Designing a minibinder against a bacterial plasmid stabilization protein

The target is a bacterial plasmid stabilization protein, or possibly one domain of it. Its binding site spans a strand near the N-terminus, the helices that follow, and strand residues near the C-terminus.

Target sequence: MYKIFPYKKAVKYYESLDDKTAKRVNNAIEAISKNPFEGAHIKRLRGTHEGKYRYAVGDLRIVYRVNAEDKTILIEAIGPRGDIYK

Starting minibinder, 64 residues: MSKEEIEEYERVFKKNSDVISEIAKKHGVSFDPDFPSFPPKSKPLLKDLRKYFKENGLKLEIFQ

All structures and binding outcomes here come from computation, and none has been measured. Mutations are always in the binder. Each design is made from, and compared with, the working design, which is the best so far and initially the starting sequence.

1. What do E10L, F35Y and R50W do together? E10 forms a salt bridge with target K3 and touches target F5, F35 lies against target M1, Y2 and K3, and R50 pairs with target E15. The combination is predicted to be strongly deleterious, with no reliable bound arrangement. Removing salt bridges is a plausible cause, though no mutation can be blamed individually.

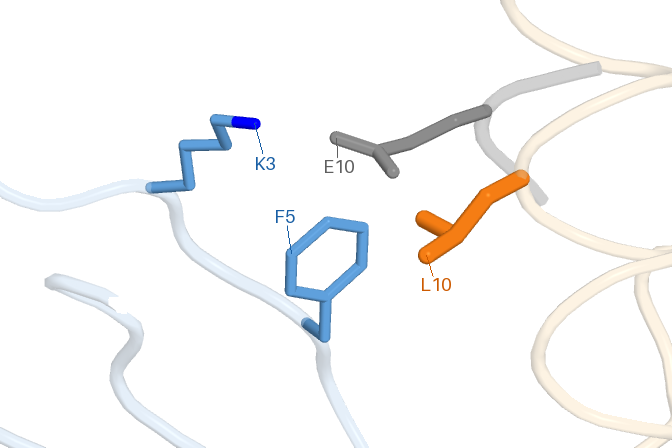
E10L near target K3 and F5, overlaid on the earlier pose, with the old side chain gray, the new one orange and target residues blue. Only one of the repeated predictions is pictured each time, with dashes for its possible hydrogen bonds; the description keeps to bonds found in a majority of the models.

2. How does P36E fare, given that this loop proline only grazes target F5? It is expected to hurt badly, and the binder can no longer be placed with confidence. So slight a contact cannot explain this; perhaps the proline shapes the loop.

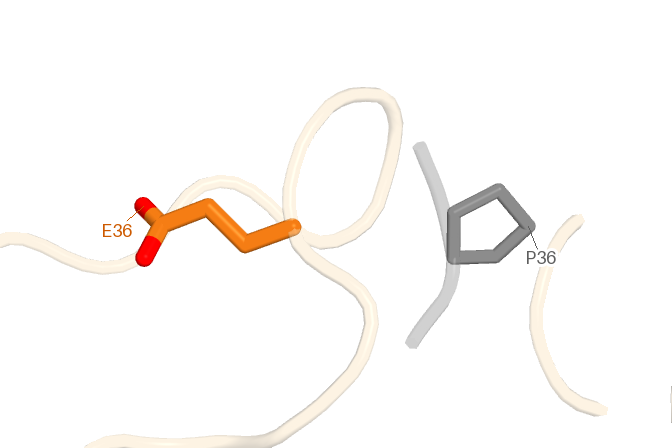
P36E overlaid on the earlier pose, with no target residue close enough to draw.

3. What about S37P, where the serine touches target K3 and hydrogen-bonds to the backbone of target I4? It is predicted to be deleterious, and the binding mode becomes uncertain. Proline cannot donate a hydrogen bond and restricts the backbone, either of which may matter in this loop.

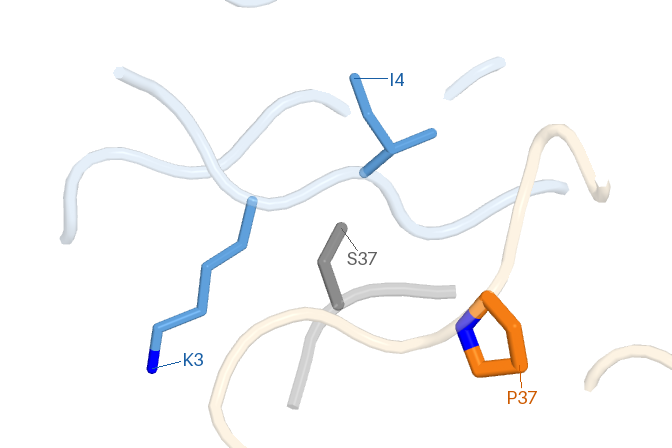
S37P overlaid on the earlier pose, beside target K3 and I4.

4. What follows from P39L, P40L and R50K? P39 has no steady contact, P40 brushes target N26, and R50 pairs with target E15 near the like-charged target K12. The set is expected to help and becomes the working design. L39 meets target P6, L40 nestles against target P6, Y14 and I29, and K50 keeps the salt bridge without the close like charge. Added hydrophobic burial and reduced repulsion may outweigh binder F38 losing its contacts with target I4, P6 and V11.

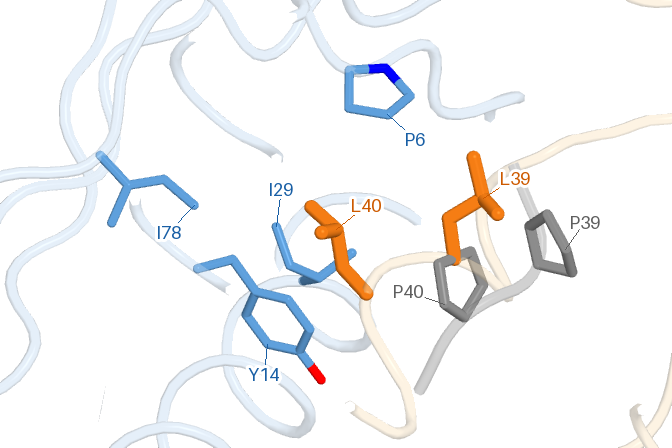
P40L and P39L with target P6, Y14, I29 and I78.

5. Do D18K and I62V matter, when D18 has no steady contact and I62 now rests on target K8? The pair is predicted to be beneficial and is carried forward. K18 stays off the interface, while V62 settles against target P6 and V11. The smaller side chain may suit that nonpolar patch, though the charge reversal could also contribute.

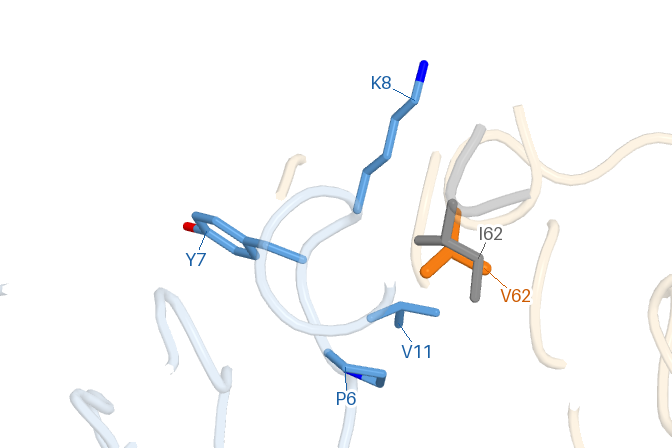
I62V with target P6, Y7, K8 and V11.

6. What is the effect of F13Y, E61D and V62I? F13 has no lasting contact, E61 skims target K8, and V62 sits on target P6 and V11. These mutations are expected to hurt and are dropped. Y13 and D61 gain nothing, I62 only brushes its patch, and binder S37 loses target K3, although binder P36 gains target F5. Looser packing may be responsible.

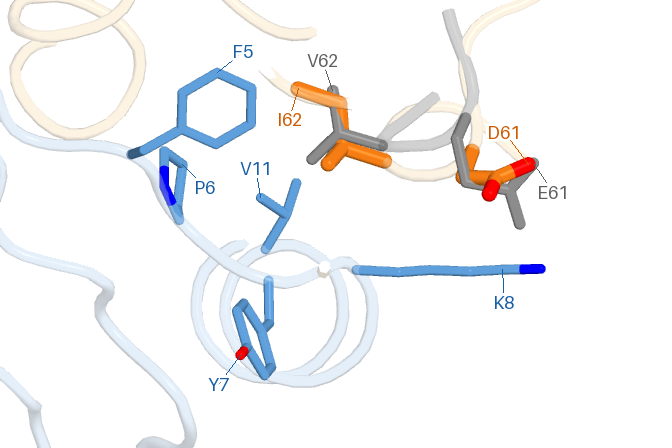
V62I and E61D with target F5, P6, Y7, K8 and V11.

7. How do F35E, S37P and V62I combine? F35 contacts target M1, Y2 and K3, S37 hydrogen-bonds to target I4, and V62 touches target P6 and V11. The result is predicted to be neutral, so the working design stands. E35 and I62 make only glancing contact, but P37 lies against target I4 and I29, and binder P36 reaches target M1. In the remodelled loop, this new packing may offset the losses.

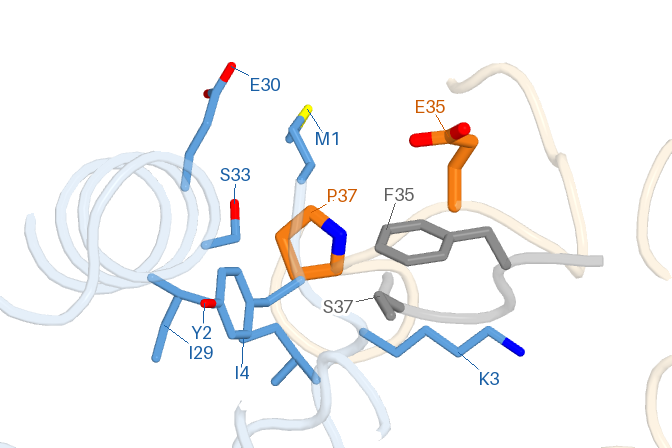
S37P and F35E with target residues including M1, K3, I4 and I29.

8. What happens with E10R, F35I and E61A? E10 pairs with target K3 and touches target F5, F35 covers target M1 through K3, and E61 grazes target K8. The design is predicted to be deleterious and is set aside. R10 puts a positive charge beside target K3, the only packing partner I35 retains. Repulsion in place of a salt bridge probably contributes.

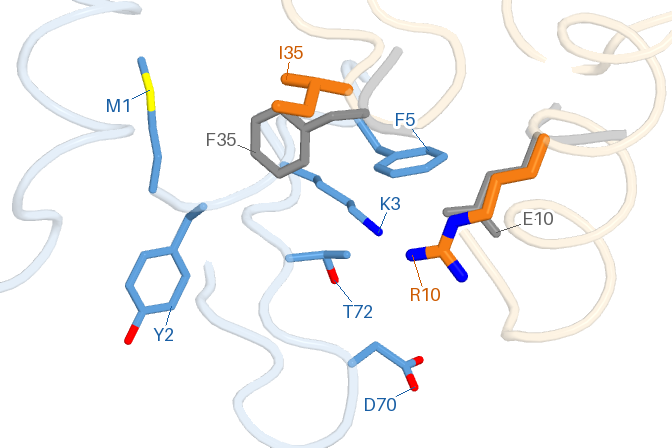
E10R and F35I with target residues including M1, Y2, K3 and F5.

9. Where do S30E and E61D lead, with S30 off the interface and E61 just reaching target K8? They are expected to make little difference and are not kept. The contacts are unchanged, consistent with both positions being peripheral.

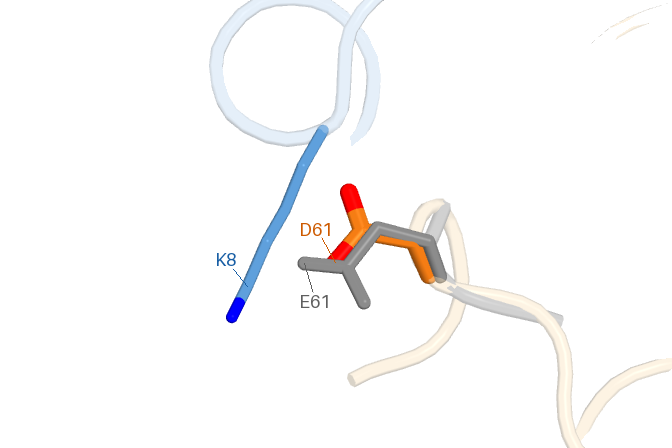
E61D beside target K8.

10. What do M1G, F35V and L40R bring? Binder M1 starts out against target F5, Y7 and L74, F35 lies along target M1 through K3, and L40 contacts target P6, Y14 and I29. They are expected to hurt severely and are discarded. No dependable complex emerges. Shrinking nonpolar side chains and placing a charge in a hydrophobic patch could each be costly.

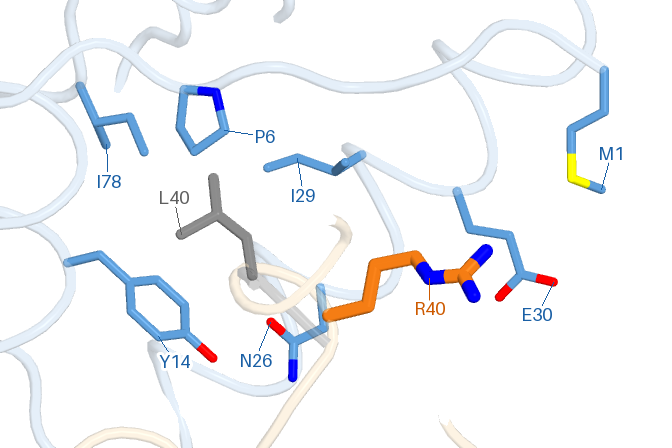
L40R with target residues including P6, Y14, N26 and I29.

11. How does a design with I6L, L39K and S42V compare? I6 touches target F5, L39 touches target P6, and the S42 backbone hydrogen-bonds to target Y14. The set is predicted to be highly deleterious and is rejected. Its docking is uncertain, so the cause is too: lysine may suit the nonpolar contact poorly, or valine may distort the loop.

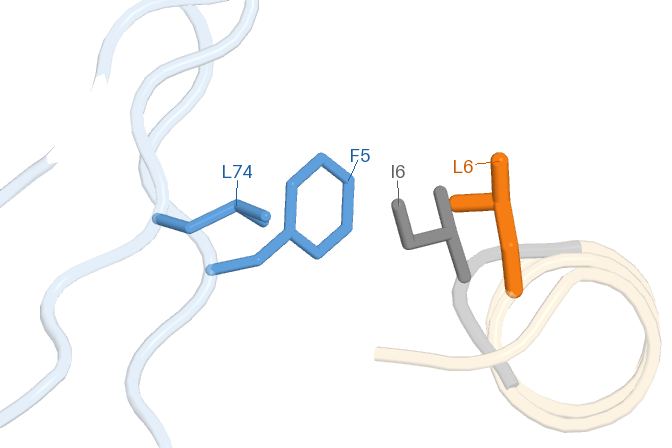
I6L overlaid on the earlier pose, near target F5 and L74.

12. What does K41V do at a residue whose backbone hydrogen-bonds to target N26? It is expected to help and joins the working design. V41 makes the same bond, so the contacts do not explain the gain. A beta-branched side chain may favor the loop's bound shape.

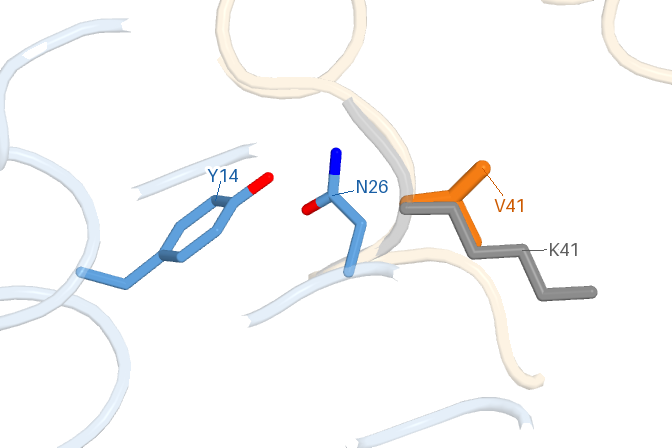
K41V with target Y14 and N26.

13. Does E22K, at a first-helix position without steady target contact, change anything? It is predicted to be neutral and is not retained. K22 also finds no partner, presumably leaving its charge too remote to matter.

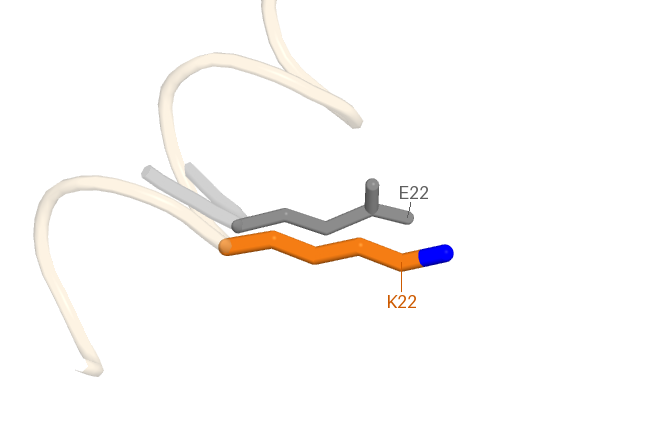
E22K, with no target residue near enough to draw.

14. What comes of F38L, P44G and E61D? Neither F38 nor P44 now has a steady contact, and E61 brushes target K8. The combination is predicted to be beneficial and becomes the working design. The new residues add no contacts, while binder S37 loses target K3 and binder V62 loses target P6. The contacts leave this result unexplained.

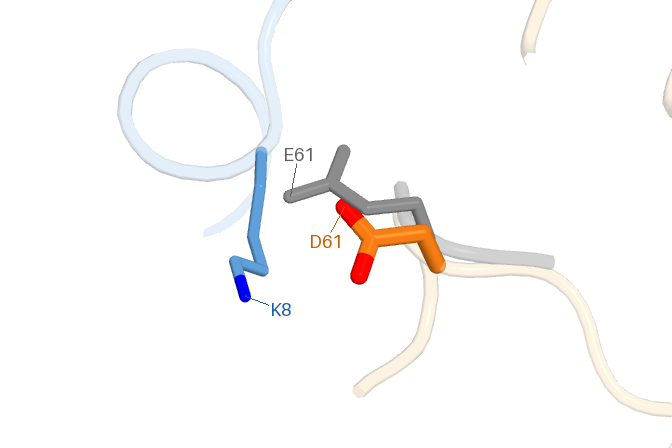
E61D next to target K8.

15. How do F35Y and S42A fare, with F35 now resting on target K3 and S42 skimming target Y14 and N26? They are expected to hurt greatly and are not adopted. Yet Y35 adds target M1, binder M1 gains target Y7, and A42 keeps the same light contacts. The loss is not evident from these contacts; the tyrosine hydroxyl may be poorly accommodated, or serine may support the turn into the second helix.

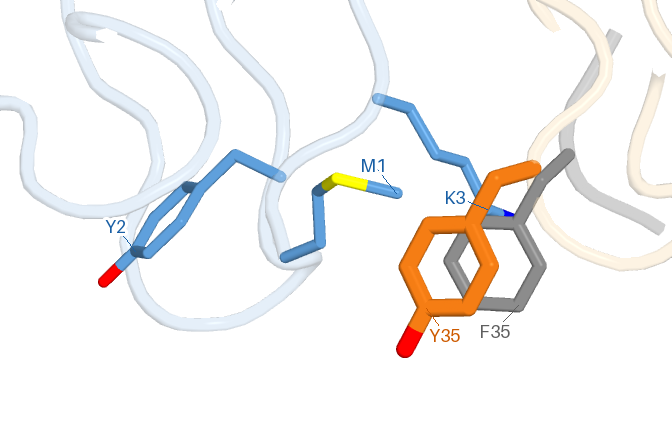
F35Y with target M1, Y2 and K3.

16. What results from F35D, V41K and V62I? F35 touches target K3, the V41 backbone bonds to target N26, and V62 touches target V11. The set is predicted to be deleterious, so the working design stays. D35 hardly reaches target K3, K41 keeps the backbone bond, I62 adds target P6, and binder K43 loses its packing against target E15. Undoing K41V probably accounts for some of the cost.

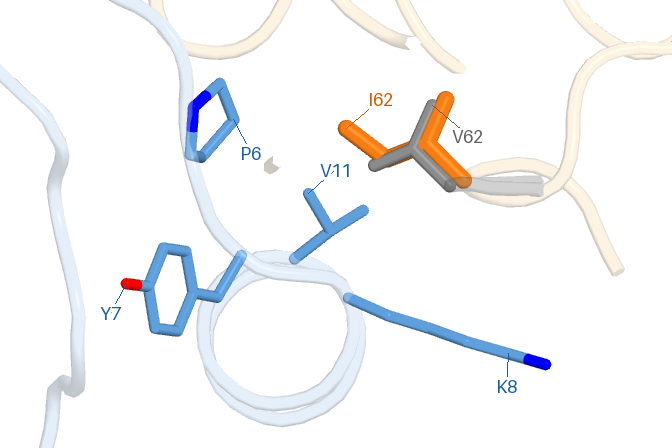
V62I with target P6, Y7, K8 and V11.

17. And L39V with V62I, where L39 rests on target P6 and V62 on target V11? The pair is predicted to be neutral and is not carried forward. V39 contacts target P6 and V11, while I62 shifts to target K8. Coverage of the nonpolar patch seems simply to be redistributed.

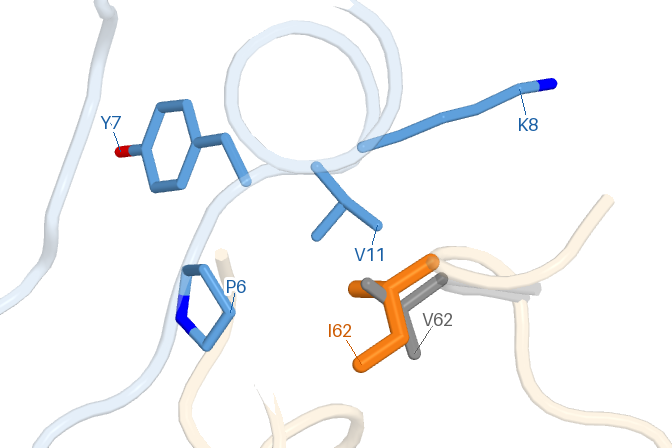
V62I near target P6, Y7, K8 and V11.

The best overall is design 14, which carries D18K, F38L, P39L, P40L, K41V, P44G, R50K, E61D and I62V. It is predicted to be far better than the start, with a confidently modelled interface.

Final sequence: MSKEEIEEYERVFKKNSKVISEIAKKHGVSFDPDFPSLLLVSKGLLKDLKKYFKENGLKLDVFQ

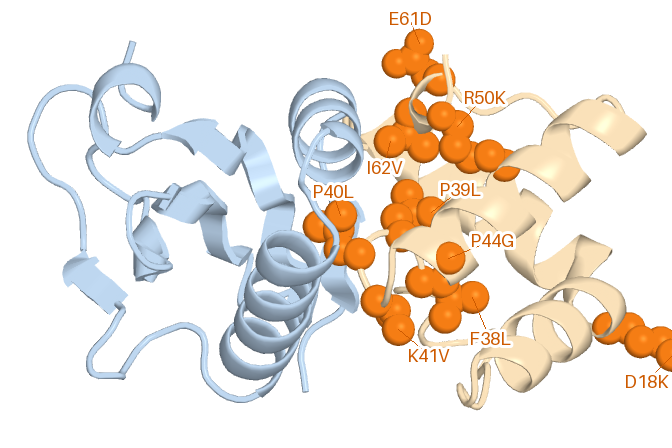
The final complex, with the target pale blue, the binder pale orange and side chains that differ from the start as orange spheres.

The predictions favor nonpolar packing flanked by complementary charges. Binder M1, I6 and Y9 gather around target F5, and F35 rests on target K3. L40 sits among target P6, Y14, I29 and I75, supported by aliphatic residues at binder positions 39, 46 and 62. An acid at binder position 10 pairs with target K3, while lysines at 43 and 50 pair with target D19 and E15, respectively. Binder S37 and the backbone of V41 hydrogen-bond to target I4 and N26, and valine is preferred to lysine at 41.

The predictions disfavor glutamate at binder position 36 and proline at 37 in the original loop. On evidence from combined mutations only, they also argue against positive charge at binder positions 10, 39 or 40, tyrosine at 35, and replacing S42.